Design review of a nanobody against a Catenulispora AP2/ERF domain-containing protein

The target was an AP2/ERF domain-containing protein from Catenulispora.

Target sequence: MNVSSHPTIPGLCNGWGDGFFSTIRAMNLPEGRRWRTNAWRTRENTHDYLGDFTSRADAVAAVAEWAGGDL

Starting nanobody, numbered sequentially rather than by an antibody scheme: QVQLQESGGGLVQAGGSLRLSCAVSGSISSIELTGWYRQAPGKQREFVASIIRGGSTEYRDSVKGRFTISRDNAKNTVYLQMNSLKPEDTAVYYCNALIYDVYDPSGLYSYWGQGTQVTVSS

Here is the predicted structure of the unmutated complex.
Amino acid sequence: MNVSSHPTIPGLCNGWGDGFFSTIRAMNLPEGRRWRTNAWRTRENTHDYLGDFTSRADAVAAVAEWAGGDL
Amino acid sequence: QVQLQESGGGLVQAGGSLRLSCAVSGSISSIELTGWYRQAPGKQREFVASIIRGGSTEYRDSVKGRFTISRDNAKNTVYLQMNSLKPEDTAVYYCNALIYDVYDPSGLYSYWGQGTQVTVSS
Repeated sequence: MNVSSHPTIPGLCNGWGDGFFSTIRAMNLPEGRRWRTNAWRTRENTHDYLGDFTSRADAVAAVAEWAGGDL
Repeated sequence: QVQLQESGGGLVQAGGSLRLSCAVSGSISSIELTGWYRQAPGKQREFVASIIRGGSTEYRDSVKGRFTISRDNAKNTVYLQMNSLKPEDTAVYYCNALIYDVYDPSGLYSYWGQGTQVTVSS
């Protein structure tokens, strides 16, 4: 899985690989900083909201699990 | 708001070439992922190719080596160069884009074009 920061939108990064694309966006919520995570299966053209995570690393791991867990 | 317009479809003989364009207009902050999909009568829509903002591409196996997706960021336009066309490539071709809209910068939204017919005769 490839991960890179968005060049112009602060706190946004993308994760992608074979058949998927995702966004991980840092959000300052009342309960604290969260990483809002969404993923797309490009071949099916479908979307899943994966959650708001308490760290960027957990969000990246969630995308990787979601991508590898699809059969 | 945001509109996708396909063009470049038509009738072509097997072995020929076509170039499809998908022009994106409207309230665009950033185009993150663009793809081409196709649907033949009586079949499910299928993936053809995709390109991300950073330039990485994916292809359906049956078009790999024959089709090339590319992006012109200055024109907000995505192209599909289709070479060595076969009758099985006959379909309506749709573009799709994932776009950060100016009106909701927190959300990434999916937009579809209306499609362009490609017909490959033997």

All structures and binding effects described here were predicted, and none was measured.

The first round, Glu58Gln + Leu108Pro, raised predicted affinity, and both substitutions entered the baseline. In the binder's CDR2, Glu58 had formed a salt bridge with target Arg43 but also sat near the like-charged Asp18. Neutral Gln58 gave up that bridge and a hydrogen bond to target Thr42, while bonding to the backbone of Gly17 as well as Gly19. In CDR3, Pro108 kept leucine's contact with target Trp40 and added Thr23. Either relief of repulsion or better packing could have contributed.

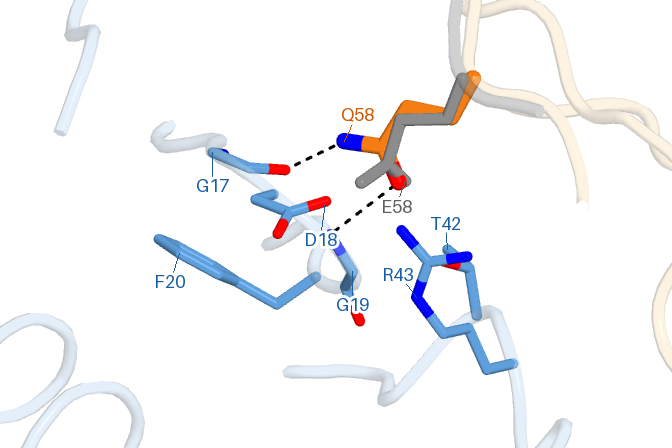
Glu58Gln near target Gly17, Asp18, Gly19 and Arg43, with the old side chain gray, the new one orange and target residues blue. These views use one predicted model apiece and draw its polar contacts as dashes; the text follows the consensus of the predictions, so the two can differ.

Ser30Asp + Glu32His, both in CDR1, was predicted to weaken binding greatly and was dropped. Asp30 preserved serine's hydrogen bond to target His6. His32 lost glutamate's bond to that residue, instead lying against target Leu12, Phe21 and Thr23. Bonds from binder Arg53 to target Asn14 and binder Asn96 to target Asn45 also disappeared, so the added packing apparently did not offset a disturbed polar network.

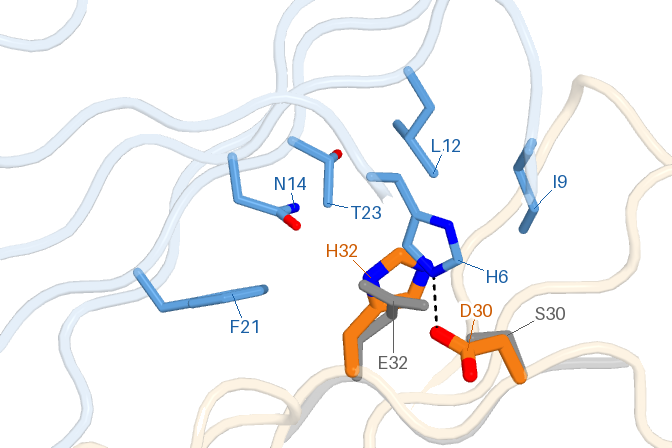
Ser30Asp + Glu32His with target His6, Leu12, Asn14, Phe21 and Thr23.

Gly107Asp outperformed the baseline in silico and was adopted. This CDR3 glycine had made no lasting contact, whereas aspartate formed a salt bridge with target Arg36, the likely source of the gain. Binder Glu32 and Tyr100 also gained hydrogen bonds to target Asn14 and Thr23, respectively, while binder Asn96 lost its bond to target Asn45.

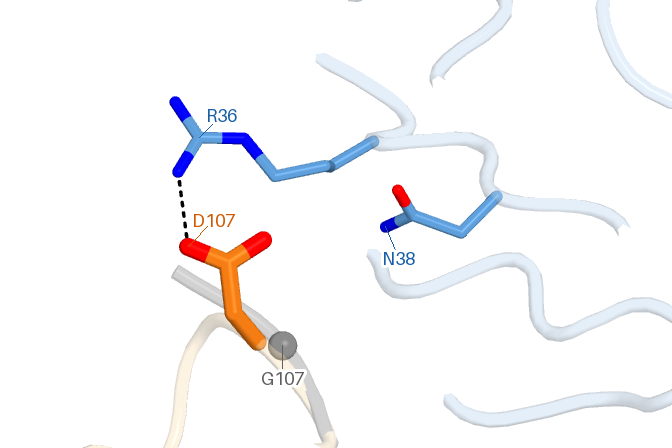
Gly107Asp beside target Arg36 and Asn38.

With Glu32Leu + Gln58Asp, computed binding was essentially unchanged, and the baseline stood. Leu32 still touched target Phe21 but could not hydrogen-bond to Asn14. Asp58 traded glutamine's backbone bonds for a salt bridge with target Arg43, again placing negative charge near Asp18. Binder Tyr100 shifted from target Thr23 toward Ile9. The two substitutions may have been individually harmless or may have offset each other.

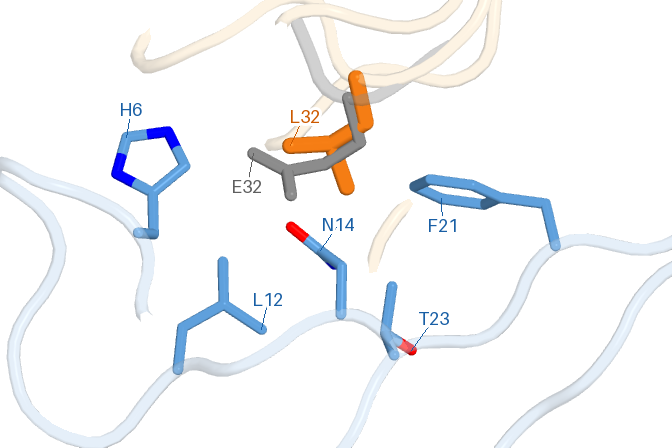
Glu32Leu with target His6, Asn14 and Phe21.

Leu33Ala + Tyr100Ala was strongly disfavored by the calculation and was discarded. In the baseline, Leu33 of CDR1 rested against target Phe21, and Tyr100 of CDR3 covered target Leu12, Thr23 and Arg25 while hydrogen-bonding to Thr23. The variant could not be placed reliably on the target, plausibly because two alanines supplied too little surface to cover these strand residues.

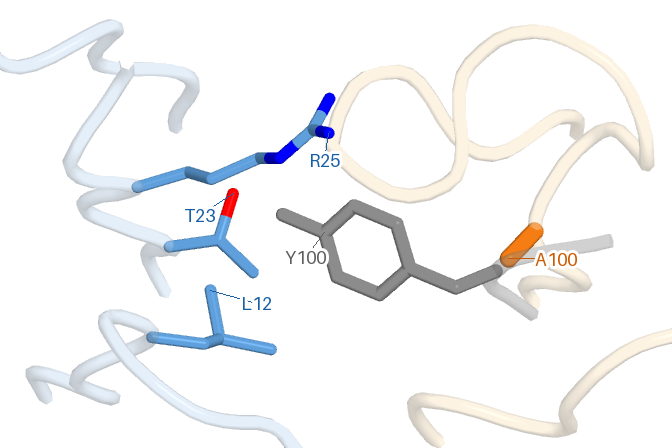
Tyr100Ala with target Leu12, Thr23 and Arg25.

Predicted affinity was also much lower for Tyr100Lys + Ser106Ala, which was rejected. No dependable binding arrangement emerged. Ser106 in CDR3 had only grazed target Arg25, Met27 and Arg36, making the tyrosine the likelier loss, although this was not isolated. Lysine lacked the broad ring and would have brought positive charge toward target Arg25.

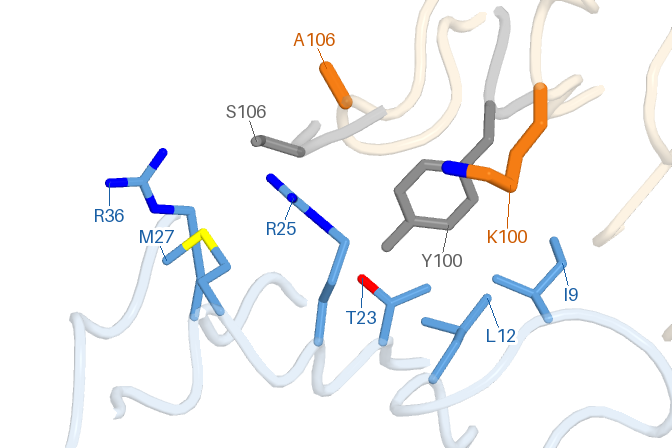
Tyr100Lys + Ser106Ala with target Leu12, Thr23, Arg25, Met27 and Arg36.

Leu33Phe + Ile52Val was predicted to strengthen binding, and the pair joined the baseline. Phe33 retained leucine's contact with target Phe21 and extended to Thr42. In CDR2, the smaller Val52 touched target Trp16 and Phe21 just as isoleucine had, and binder Glu32 gained contact with target Thr23. A larger ring beside a trimmed neighbor may have fitted this aromatic patch better, but neither change was tested alone.

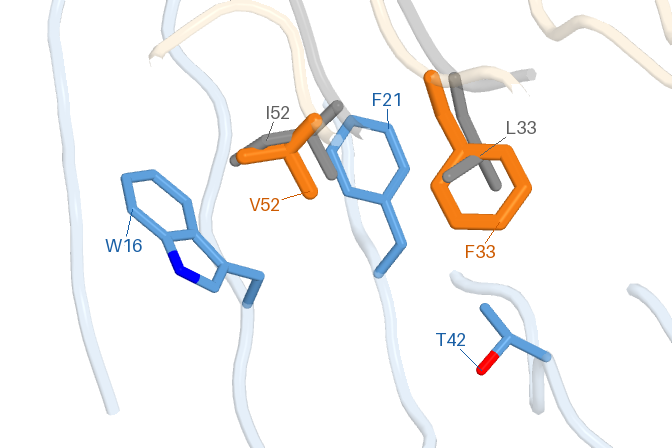
Leu33Phe + Ile52Val against target Trp16, Phe21 and Thr42.

Computed binding went down sharply with Arg53Gly + Gln58Asp, so neither was kept. Glycine removed the CDR2 arginine's contact with target His6, and binder Ser30 lost its hydrogen bond to that histidine, although binder Glu32 gained one. Asp58 again exchanged backbone bonds for a position between target Arg43 and Asp18. Because Asp58 had been tolerated in an earlier pair, suspicion fell mainly on Gly53.

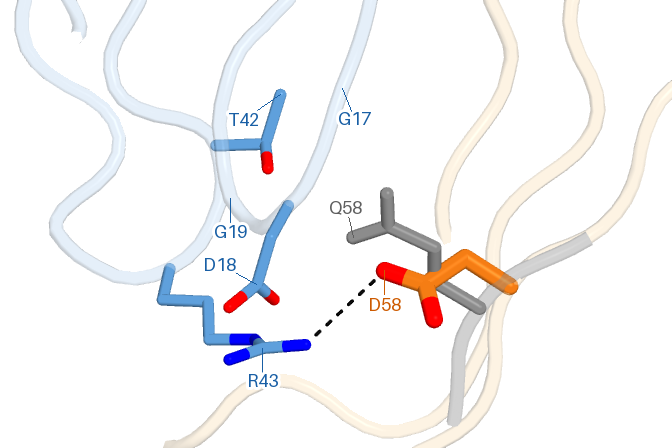
Gln58Asp with target Gly17, Asp18, Gly19 and Arg43.

Ser30Leu underperformed the baseline by a wide margin in silico and was set aside. Leucine touched target His6 and Ile9 but could not replace serine's hydrogen bond to His6. As a single substitution, it suggested that a small polar group suited this target loop better than hydrophobic bulk.

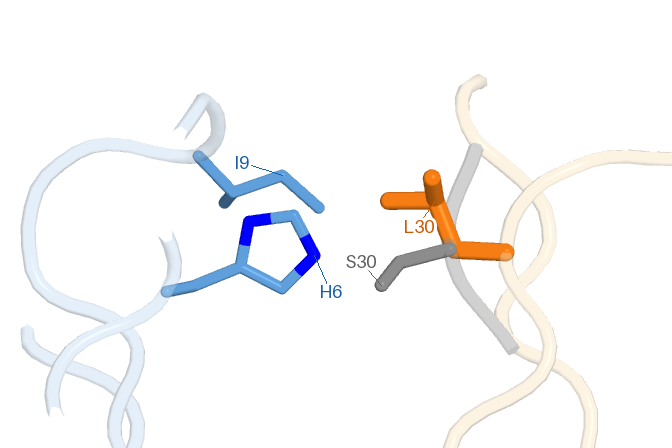
Ser30Leu beside target His6 and Ile9.

Arg53Gly + Asp107Gly gave far lower predicted affinity, leaving the baseline in place. Gly107 lost the salt bridge to target Arg36 and only brushed Asn38, undoing an earlier gain. Gly53 again lost contact with target His6, and the bond from binder Ser30 to His6 again vanished. That repetition hinted that Arg53 helped hold the histidine and serine together.

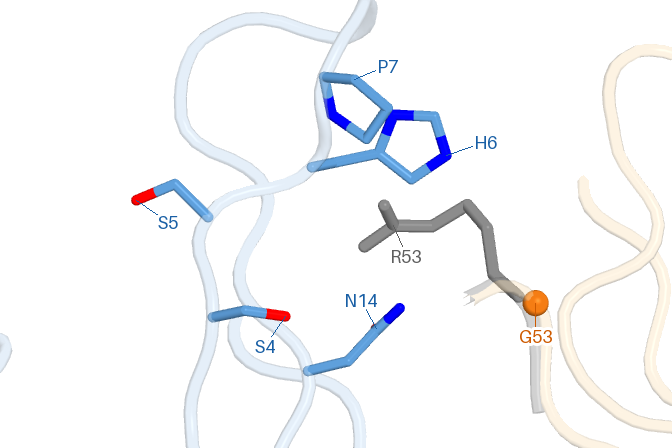
Arg53Gly with target Ser4, Ser5, His6, Pro7 and Asn14.

The calculation heavily disfavored Leu98Glu + Pro108Gly, and it went no further. Both original CDR3 residues had lain against target Trp40, with Leu98 also touching Phe21. The variant yielded no trustworthy complex. Glutamate would have put a charge against aromatic rings, while glycine would have removed packing and loosened the loop, and either could have been responsible.

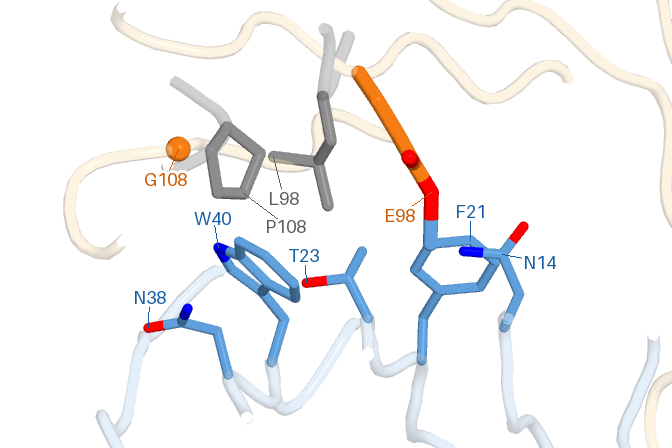
Leu98Glu + Pro108Gly with target Phe21, Thr23 and Trp40.

Pro108Ile left predicted affinity about level, so proline stayed. Isoleucine maintained the contact with target Trp40 and also reached Thr23 and Asn38. The extra contacts brought no evident benefit, but the result indicated that proline's ring was not essential.

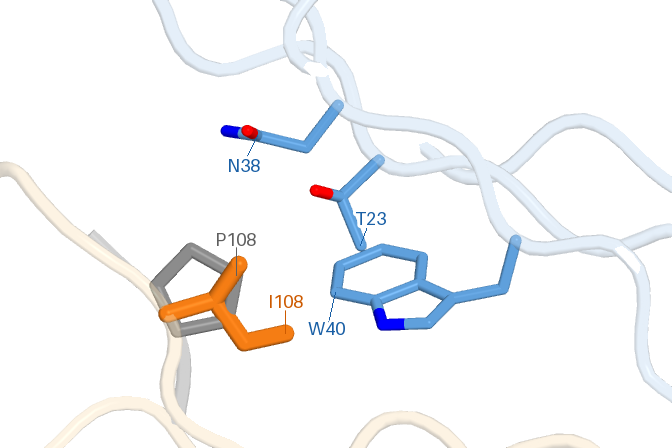
Pro108Ile against target Thr23, Asn38 and Trp40.

Glu32Tyr + Ser106Trp was predicted to weaken binding severely and was not retained. Glu32 had hydrogen-bonded to target Asn14 and touched Phe21 and Thr23, while Ser106 had lain at the fringe near target Arg25, Met27 and Arg36. With two large rings introduced, the binder's placement became uncertain. Crowding was a possible cause, though no reliable contacts were available to confirm it.

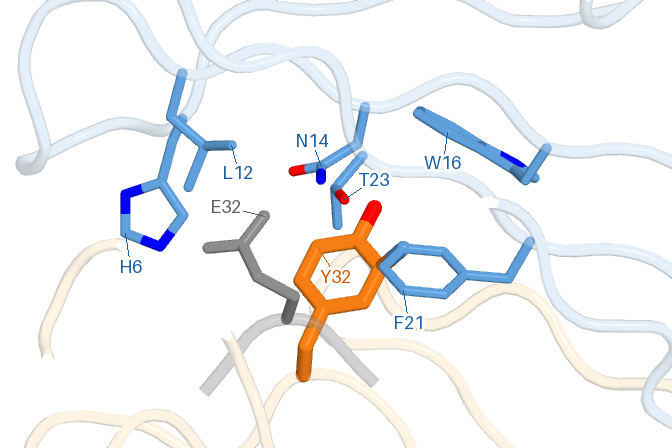
Glu32Tyr with target Leu12, Asn14, Phe21 and Thr23.

For Pro105Trp in CDR3, computed binding went down, and the baseline kept proline. Tryptophan preserved the backbone hydrogen bond to target Arg25 and added packing against Ile9 and Arg25, while binder Asp107 gained a bond to target Asn38. These contacts did not explain the decline. Proline may have helped by restraining the loop.

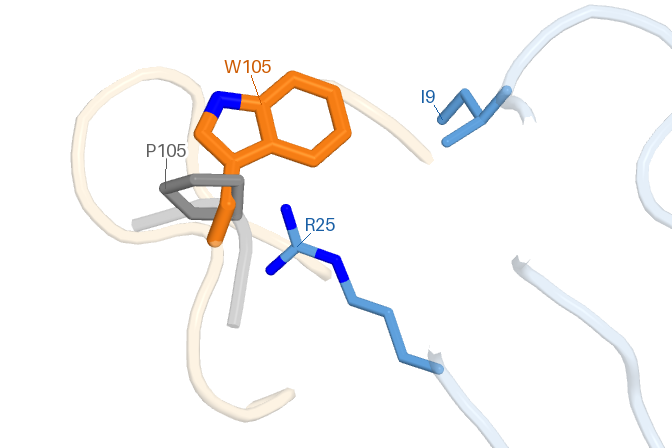
Pro105Trp beside target Ile9 and Arg25.

Val52Ile + Pro108Leu, which restored two starting residues, underperformed markedly in silico and was rejected. Ile52 still touched target Trp16 and Phe21, and Leu108 still touched Trp40. The differences lay elsewhere: binder Glu32 and Tyr100 both left target Thr23, gaining contacts with His6 and Ile9, respectively, and binder Arg53 reached target Pro7. The altered side chains may have shifted how the binder sat on the strands.

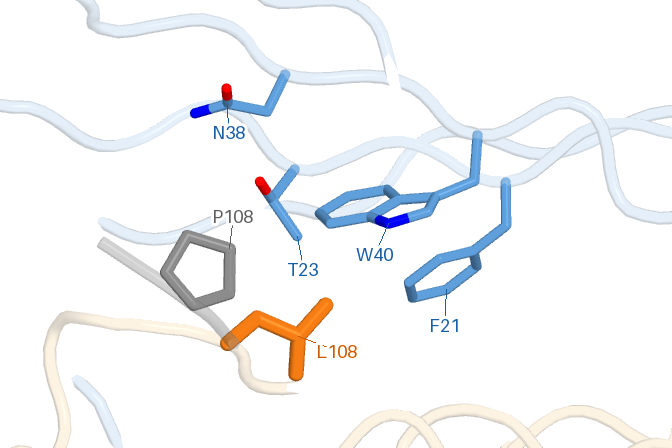
Pro108Leu with target Phe21, Thr23, Asn38 and Trp40.

Ser30Lys + Asn96Ser lowered predicted affinity steeply and was not carried forward. Ser30 had supplied the hydrogen bond to target His6, whereas Asn96 in CDR3 had made only marginal contact with target Asn45. No credible docking arrangement was obtained. A long, charged lysine probably fitted poorly beside His6, in keeping with the other replacements of Ser30, but a role for Ser96 could not be excluded.

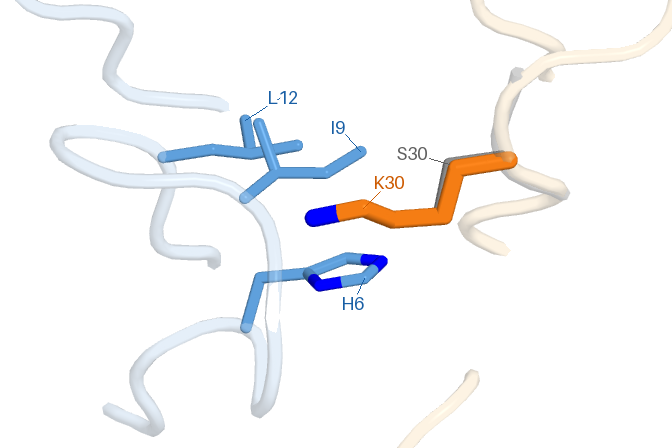
Ser30Lys, with the variant overlaid on the baseline's pose, near target His6, Ile9 and Leu12.

The best design carried Leu33Phe + Ile52Val + Glu58Gln + Gly107Asp + Leu108Pro. Its predicted affinity was much higher than that of the starting nanobody, and its interface was modelled with confidence.

Final sequence: QVQLQESGGGLVQAGGSLRLSCAVSGSISSIEFTGWYRQAPGKQREFVASIVRGGSTQYRDSVKGRFTISRDNAKNTVYLQMNSLKPEDTAVYYCNALIYDVYDPSDPYSYWGQGTQVTVSS

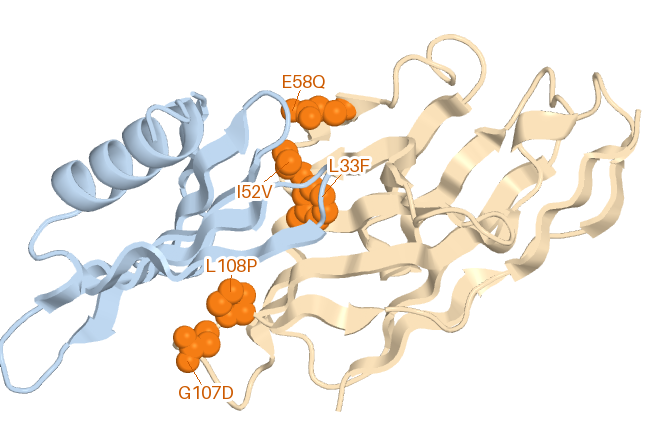
The final complex, with the target pale blue, the binder pale orange and side chains that differ from the start as orange spheres.

Overall, the predictions favored close hydrophobic coverage of the target's strands. Binder Phe33, Val52 and Leu98 surrounded target Phe21, with Val52 also meeting Trp16. Target Trp40 was covered by binder Leu98 and Pro108, where isoleucine served about equally well. Binder Tyr100 gave target Leu12 and Thr23 a ring to rest against and Thr23 a hydrogen-bond partner. The unvaried framework residues Tyr37, Phe47 and Trp112 met target Thr42, Arg43 and Asn45.

Around this core, the calculation favored specific polar partners: small binder Ser30 and neighboring Arg53 at target His6, neutral binder Gln58 along the backbone beside target Asp18, and acidic binder Asp107 opposite target Arg36. It disfavored replacing binder Ser30 with leucine or Pro105 with tryptophan, despite the added contacts. On the less certain evidence of paired substitutions, it also argued against stripping side chains from binder positions 33, 53, 100 or 108, adding charge at 98 or 100, and placing large rings at 32 and 106.